Student: The target is a phenylacetic acid degradation protein from a Gammaproteobacteria bacterium.

Target sequence: MTGTAMDVFKQDNYAAHLGLEIVEINEGSSLVKMPIRPFHLNGGGRVHGGALLSLADLALAAAAISRGDYGSAVSVQMNFMKGATEGTLWARGIELSSGRSIRHYQVSVEDDNQTLIGSFQGTVYLMQNPDKLLNKSQQKK

Starting minibinder: GETERAIRRLRRNERELRRLIRRVAAQNRRAGDEQAALQLSLARRVLRRSRRVRRRLERGERSPKLRRALFDARSLIDAFIAQLALIEAAAQ

Structure prediction before any mutation:
């Protein structure tokens, strides 16, 4: 399947359900936004940590795919710095290092005032031949 | 205008990150924490990246790509100030 990086993410039903919007994809970087809706809020009235994690994960994925390769995050870590209740959250994904097999990404989640809401780091392994690993589960065209 | 304010904020926060790097590095020489060492390595890379972007802006260079790099640098610096502050506090 060929297409732009934006076309690949159009099939992400989970991201669509959460209202995540990819704003930019550049080489090794990304910007994703999430306008806050009532269904994002936890029982304490703040954006759910799971929603923050999902937003950051999409920003990591967008930054990674911008390099022309699809890799799987093998580990992620997120620190939740401050609660958010309204407005829009912005996740900026940035490649910090690029090795042949392993890449490190930082995603910073900020509100409209550039206040840090959460800090996310992900480690991505680049597969040598991802199509071979996935061929059994994919449909032929 | 806004670019000059962003440059001043970046210069200020770069100094703060540098001071944090020094304190956390000194603390970690005793502790030997490999996770802290990784964060220090990434923070130093972020600091170098930020200084390069800032110097280009200070020389008068302007472009959409450089503006994006400025926003990236500010975001990275702020995140690593927060990360290193957590590491420093956890060791006390």
């Amino acid at each position: 399947m060929t297409g732009t990086a934006m076309d690949v993410f159009k099939q992400d039903n989970y991201a669509a359900h959460l209202g995540l919007e990819i704003v930019e994809i550049n080489e090794g970087s990304s910007l994703v936004k999430m306008p806050i809706r009532p269904f994002h809020l936890n029982g304490g009235g703040r954006v759910h940590g799971g929603a923050l994690l999902s937003l950051a994960d999409l920003a990591l994925a967008a930054a990674a795919i911008s390099r022309g390769d699809y890799g799987s995050a093998v580990s992620v870590q997120m620190n939740f710095m401050k609660g958010a209740t309204e407005g829009t959250l912005w996740a900026r994904g940035i490649e910090l290092s690029s090795g042949r097999s392993i890449r490190h990404y930082q995603v910073s989640v900020e509100d409209d005032n550039q206040t840090l809401i959460g800090s996310f780091q992900g480690t991505v392994y680049l597969m040598q031949n991802p199509d071979k690993l996935l061929n059994k589960s994919q449909q032929k065209k | 205008g806004e670019t000059e304010r962003a440059i001043r904020r970046l210069r200020r926060n770069e100094r703060e990150l540098r001071r944090l790097i020094r304190r956390v590095a000194a603390q970690n020489r005793r502790a030997g924490d490999e996770q802290a060492a990784l964060q220090l390595s990434l923070a130093r890379r972020v600091l170098r990246r930020s200084r390069r972007v800032r110097r280009r802006l200070e020389r008068g260079e302007r472009s959409p790509k450089l503006r994006r790099a400025l926003f990236d640098a500010r975001s990275l610096i702020d995140a690593f100030i927060a990360q290193l502050a957590l590491i420093e506090a956890a060791a006390q």

Tutor: Nothing here is measured in a lab, as both the structures and the effects come from computer prediction.

Student: What does Arg68→Met do, in the binder's third helix?

Tutor: The variant is predicted to bind much more weakly. Arg68 rests against target Asn26, whereas with methionine the binder has no reliable placement. A long polar side chain may suit this spot, though one contact hardly explains such a loss.

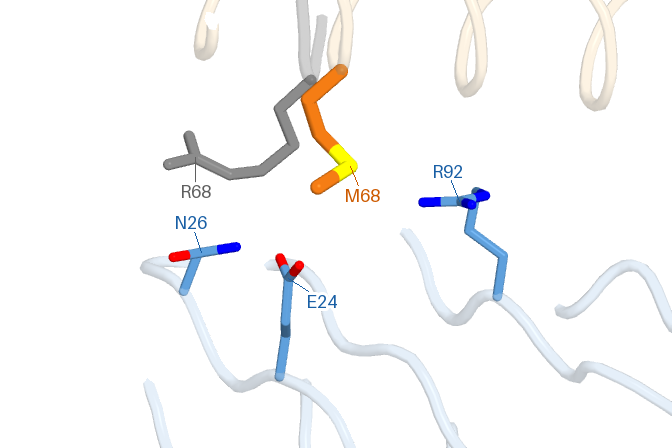
Arg68→Met near target Glu24, Asn26 and Arg92, with the old side chain gray, the new one orange and target residues blue. The close-ups each come from a single predicted structure, whose polar contacts are dashed; the description keeps to bonds found in a majority of the models.

Student: And Arg9→Tyr in the first helix, with Arg45→Val in the second?

Tutor: Predicted binding is weaker. Arg9's hydrogen bond to target Gln114 goes, as does Arg45's to the backbone of target Leu96, which valine only grazes. Binder Arg74 also loses its salt bridge to target Glu110. Either mutation could be responsible.

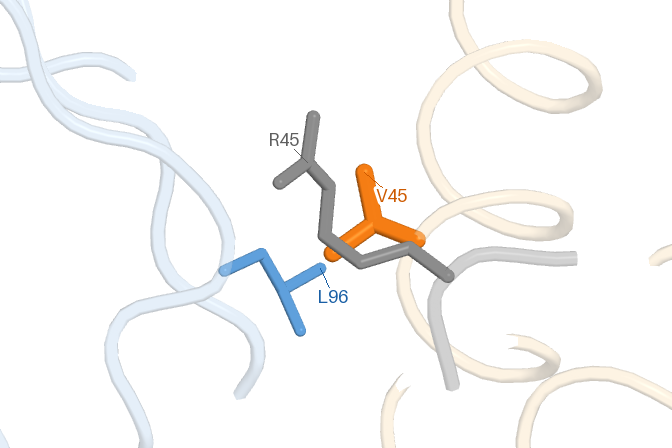
Arg45→Val beside target Leu96.

Student: What about Arg45→Gly alone?

Tutor: Predicted binding is about unchanged. Glycine gives up the contacts with target Leu96, while binder Leu38 picks up target His104. Arg45 seems dispensable, which casts some suspicion on the previous round's Arg9 mutation. The starting design remains the reference.

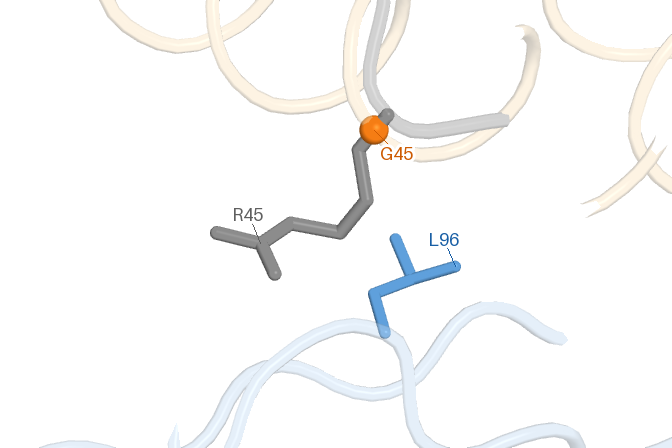
Arg45→Gly beside target Leu96.

Student: Suppose we combine Arg9→Pro, Gln39→Asn, Gln83→Phe and Leu86→Phe?

Tutor: That design is predicted to bind far more weakly, with no dependable docking. Originally, Arg9 and Gln39 hydrogen-bond to target Gln114 and Gln121, and on the third helix Gln83 meets target Ser119 and Leu86 meets target Asn79 and Met81. Proline may disturb a helix and the rings may crowd the interface, but the causes are inseparable.

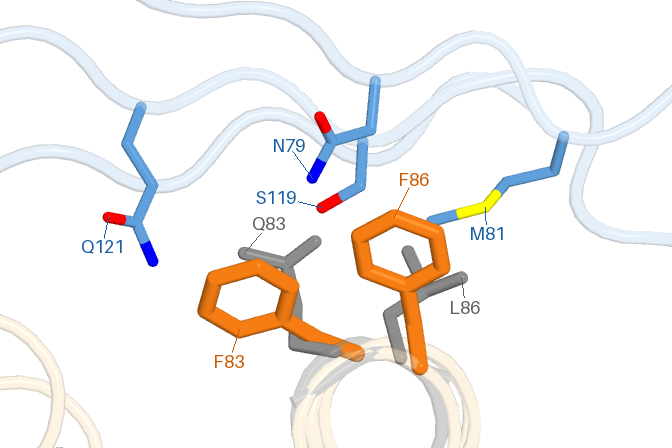
Gln83→Phe and Leu86→Phe, laid onto the earlier pose, near target Asn79, Met81, Ser119 and Gln121.

Student: How about Leu42→Tyr and Arg45→Ile, both in the second helix?

Tutor: The pair is predicted to bind more tightly and becomes the reference. Leu42 touches only target Leu96. Tyrosine keeps that contact, reaches target His104 and Gln121, and hydrogen-bonds to the histidine. A ring with a polar tip plausibly suits this mixed surface. Ile45 just brushes Leu96, whose backbone now bonds to binder Arg49, but neither mutation is isolated here.

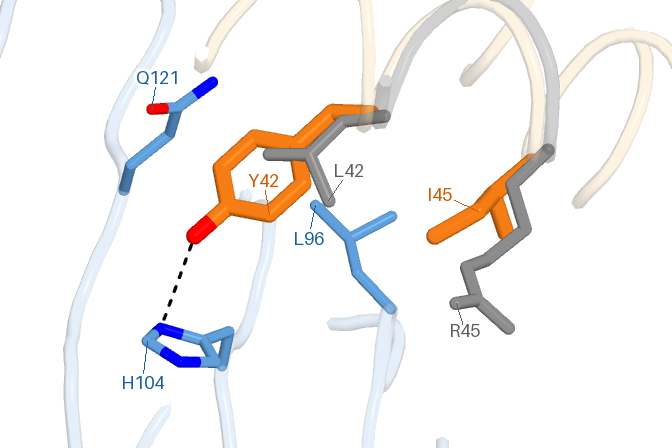
Leu42→Tyr and Arg45→Ile with target Leu96, His104 and Gln121.

Student: What follows from Gln39→Glu, Tyr42→Gly, Arg74→Tyr and Leu76→Phe?

Tutor: Much weaker predicted binding, and no trustworthy placement. Glycine removes the tyrosine's broad contact, and Tyr74 cannot form a salt bridge with target Glu110. Gln39's bond to target Gln121 and Leu76's fit against target Ile94 and Gln106 are also at stake, so blame stays shared.

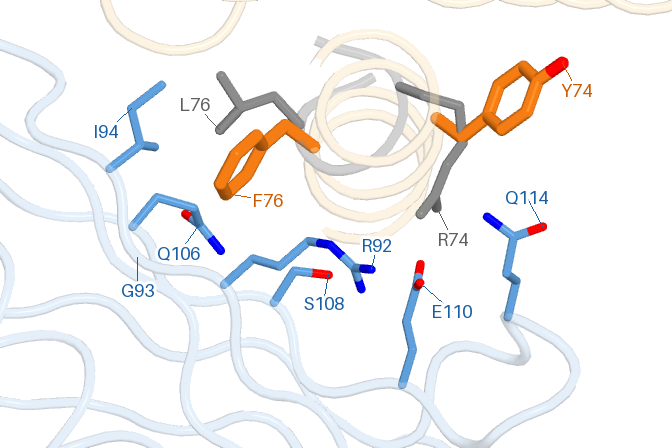
Leu76→Phe and Arg74→Tyr near target Arg92, Ile94, Gln106, Glu110 and Gln114.

Student: And Phe71→Leu with Ser75→Arg, in the third helix?

Tutor: This variant is expected to bind more weakly. Phe71 skims target Arg92, and leucine makes no lasting contact. Ser75 hydrogen-bonds to target Ser108, whereas Arg75 sits against Arg92, positive beside positive. Repulsion may contribute, and two salt bridges disappear: binder Asp72 to target Arg92, and binder Arg74 to target Glu110.

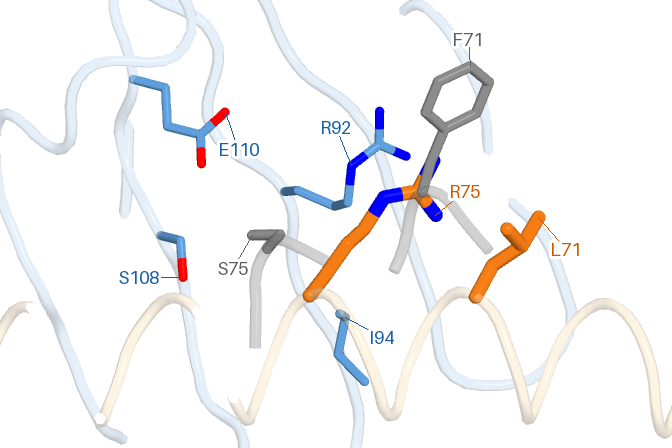
Ser75→Arg and Phe71→Leu near target Arg92, Ile94, Ser108 and Glu110.

Student: What does Ser75→Thr do by itself?

Tutor: It is predicted to bind much more weakly. Threonine leans on target Ile94 instead of bonding to target Ser108, and binder Arg74 loses its hold on target Glu110 and Gln114. The disruption may spread to neighbors, but the contacts do not show why one methyl group costs so much.

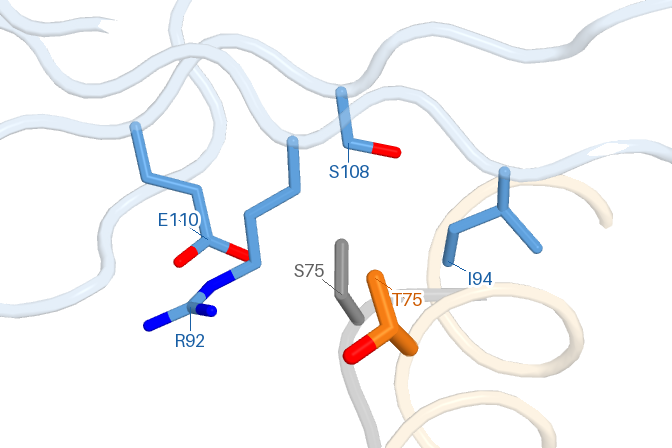
Ser75→Thr among target Arg92, Ile94, Ser108 and Glu110.

Student: What about Tyr42→Leu with Ile45→Glu?

Tutor: Predicted binding becomes far weaker. Leucine still touches target Leu96 and His104, but loses the hydrogen bond and the reach to target Gln121. Glu45, like isoleucine, hardly meets Leu96. A negative charge near that greasy side chain might add to the cost.

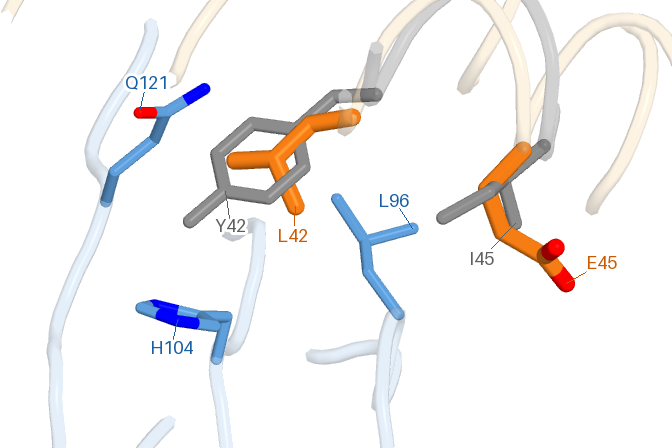
Tyr42→Leu and Ile45→Glu with target Leu96, His104 and Gln121.

Student: And Arg74→Thr alone?

Tutor: The binder is predicted to hold much more weakly. Arginine pairs with target Glu110 and lies against target Gln114, while short, neutral threonine keeps neither contact. Binder Asp72's salt bridge goes too. Reach and positive charge both seem valuable at position 74.

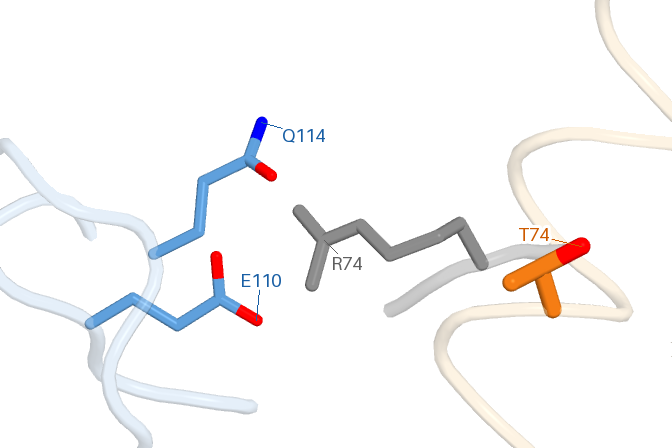
Arg74→Thr near target Glu110 and Gln114.

Student: How do Arg49→Lys in the second helix and Asp72→Gln in the third fare?

Tutor: They leave predicted binding about level, so the reference stands. Lysine still touches target Leu96 but drops arginine's bonds to the backbone there and at target Glu95. Gln72 stays against target Ile94 and trades the Arg92 salt bridge for a hydrogen bond to target Ser29, perhaps a fair exchange.

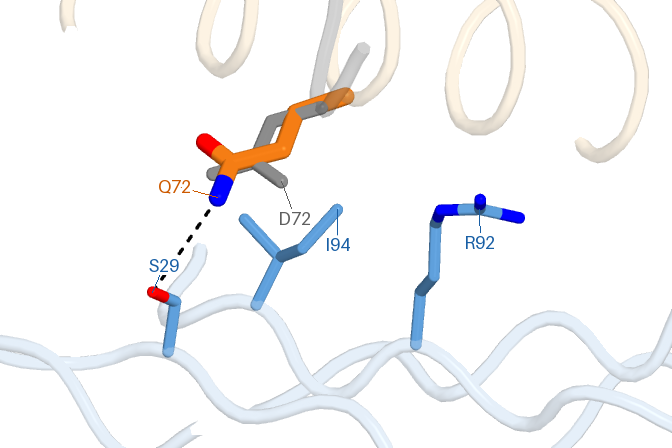
Asp72→Gln with target Ser29, Arg92 and Ile94.

Student: What happens with Phe71→Gln?

Tutor: Tighter binding is predicted, making this the new reference. Both side chains only skim target Arg92. Elsewhere, binder Phe80 regains contact with target Leu96, while binder Arg49 loses a backbone bond and Arg74 nears the like-charged Arg92. A polar residue may suit this edge better than a greasy ring, but the contacts offer no clear explanation.

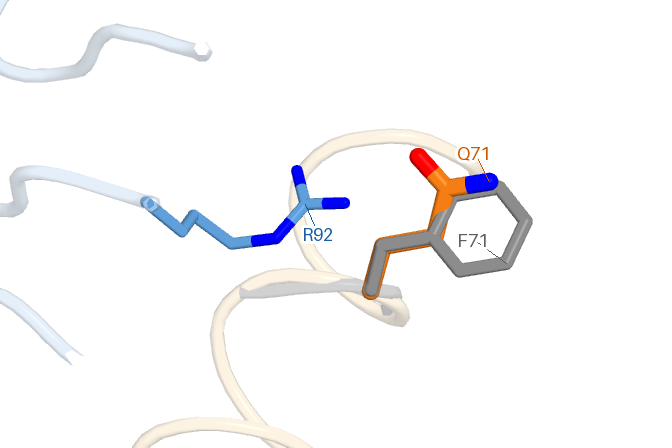
Phe71→Gln beside target Arg92.

Student: And Phe80→Leu with Gln83→Asn, farther along that helix?

Tutor: Together they are predicted to bind more weakly. Phe80 covers target Leu96 and Gln106, whereas leucine leaves Leu96 and makes only glancing contacts. Asn83 keeps glutamine's hydrogen bonds to target Asn79 and Ser119, though with less packing. The missing ring is the likelier cause.

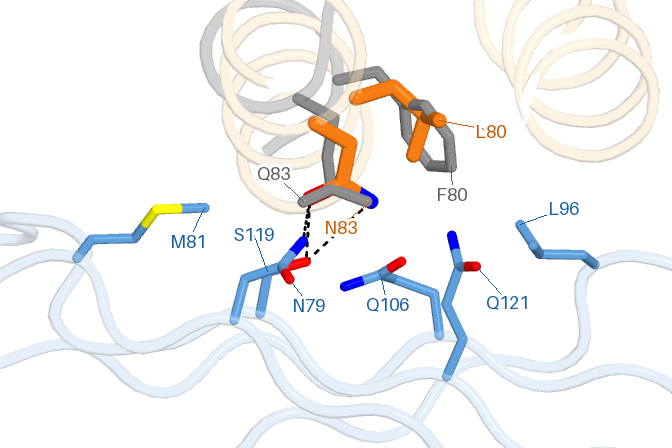
Gln83→Asn and Phe80→Leu near target Asn79, Leu96, Gln106 and Ser119.

Student: What about Ser75→Gln?

Tutor: Predicted binding turns much weaker. Glutamine gives up the bond to target Ser108 and extends to target Arg92 and Glu110, while binder Asp72 loses its salt bridge. As with arginine here, a long side chain seems to intrude on the charged cluster.

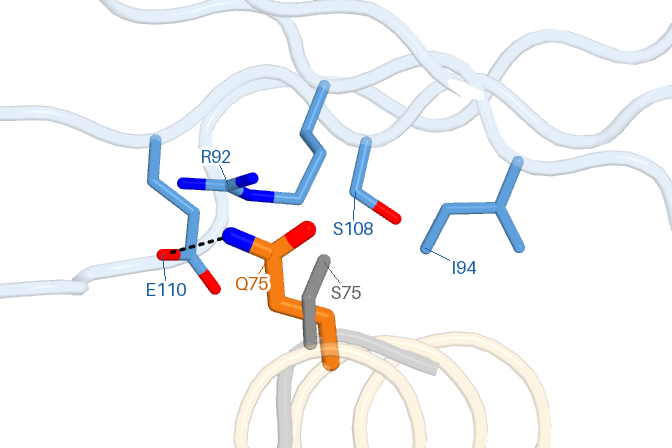
Ser75→Gln among target Arg92, Ile94, Ser108 and Glu110.

Student: And Tyr42→Asn?

Tutor: It is expected to bind more weakly. Asparagine retains target Leu96 but loses target His104 and Gln121. This single mutation suggests that polarity is insufficient without tyrosine's size and reach.

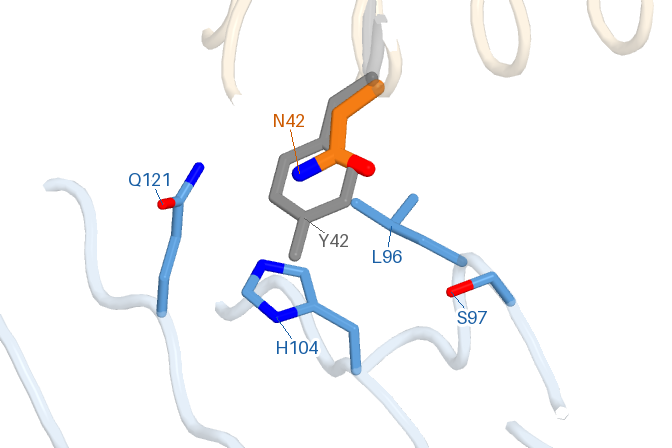
Tyr42→Asn with target Leu96, Ser97, His104 and Gln121.

Student: What do Leu76→Ala and Leu86→Pro do?

Tutor: Predicted binding barely moves, and neither is kept. Alanine gives up most of the packing on target Ile94 and Gln106, and proline leaves target Met81. New contacts may compensate: binder Arg68 forms a salt bridge with target Glu24, and binder Gln71 bonds to target Gln114.

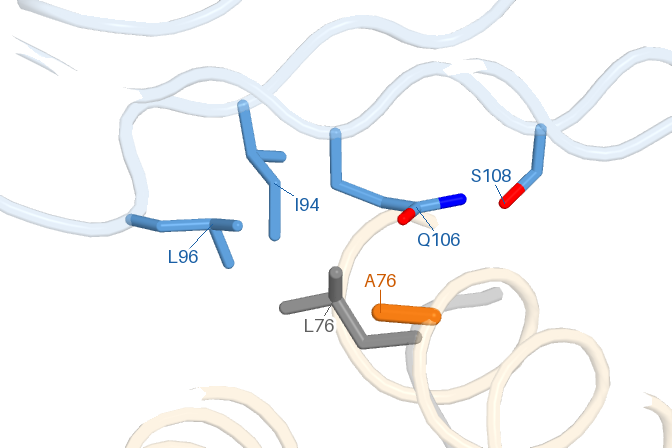
Leu76→Ala near target Ile94, Leu96, Gln106 and Ser108.

Student: How about Tyr42→Leu with Arg68→Asn?

Tutor: The prediction is for weaker binding. Leucine again lacks the bond to target His104 and the contact with target Gln121. Asn68 only brushes target Asn26, where arginine rests, and binder Arg9 loses its bond to target Gln114. Both mutations may contribute.

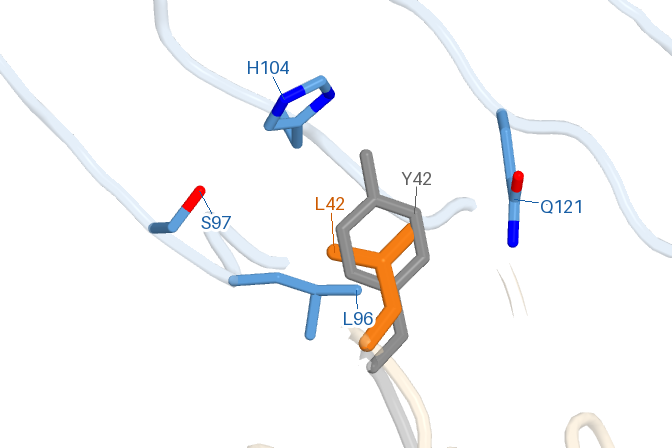
Tyr42→Leu with target Leu96, Ser97, His104 and Gln121.

Student: And Arg68→Lys, Arg74→Tyr, Ala79→Ile and Ala82→Leu, all in the third helix?

Tutor: That combination is predicted to bind far more weakly, with no convincing arrangement on the target. Arg68, which meets target Asn26, is replaced, and position 74 loses the charge that pairs with target Glu110. Both alanines lightly touch target Leu116 and its neighbors, so larger residues may not fit. No single cause is established.

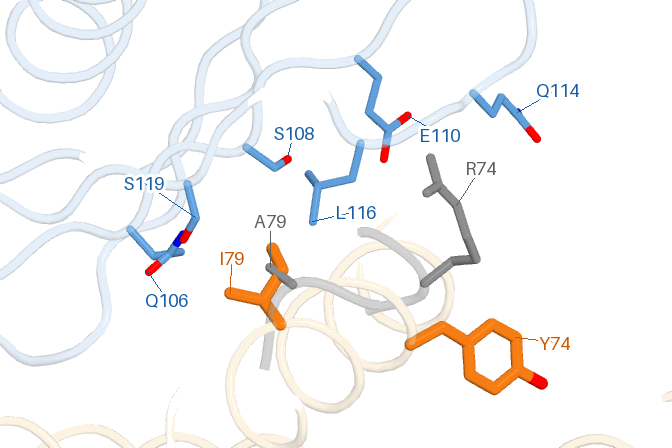
Ala79→Ile and Arg74→Tyr near target Gln106, Ser108, Glu110, Leu116 and Ser119.

Student: What about Val46→Ala in the second helix, with Asp72→Gln, Ser75→Val and Gln83→Asn?

Tutor: This set is predicted to bind more tightly and becomes the reference. Ala46 gives up a faint contact with target Leu96. Gln72 again swaps its salt bridge for a bond to target Ser29, and Asn83 keeps only the bond to target Ser119. Val75 leaves target Ser108 to rest on target Ile94, a reasonable hydrophobic match, while binder Arg68 leaves target Asn26.

Student: But doesn't threonine also touch Ile94?

Tutor: It does, and the two are similar in shape, so that contact cannot explain the gain. Here binder Arg74 keeps its salt bridge, which it loses with threonine. Valine's nonpolar character or the accompanying mutations may make the difference, but none can be credited alone.

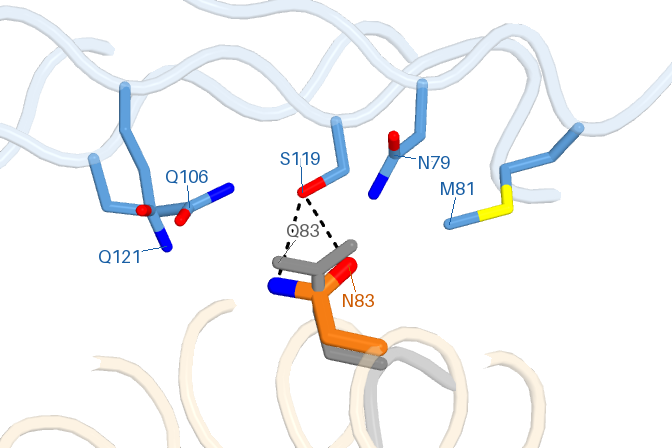
Gln83→Asn near target Asn79, Met81, Gln106, Ser119 and Gln121.

Student: Which design is best overall?

Tutor: That one, with a confidently modelled interface and much tighter predicted binding than the start. It carries Leu42→Tyr, Arg45→Ile, Val46→Ala, Phe71→Gln, Asp72→Gln, Ser75→Val and Gln83→Asn.

Final sequence: GETERAIRRLRRNERELRRLIRRVAAQNRRAGDEQAALQLSYARIALRRSRRVRRRLERGERSPKLRRALQQARVLIDAFIANLALIEAAAQ

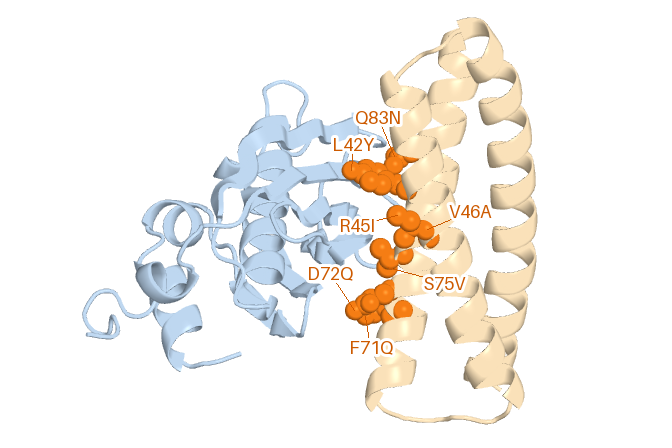
The whole final complex, with the target pale blue, the binder pale orange and side chains that differ from the start as orange spheres.

Student: So what does this target want from a binder?

Tutor: The predictions favor two helices lying across the target's strands around Ile94 and Leu96. The clearest preferences in the binder are tyrosine at 42, spanning target Leu96, His104 and Gln121, and arginine at 74, pairing with target Glu110. They also favor glutamine over phenylalanine at 71 and, less certainly, an aromatic ring at 80. Polar residues at 9, 39, 49, 72 and 83 supply surrounding hydrogen bonds, while 45, 76 and 86 appear more forgiving.

Position 75 seems to need a compact residue: serine, or valine in the final combination, though threonine fares poorly. The predictions argue against long side chains there, smaller residues at 42, methionine at 68 and removing the charge at 74, and they tentatively favor keeping 79 and 82 small.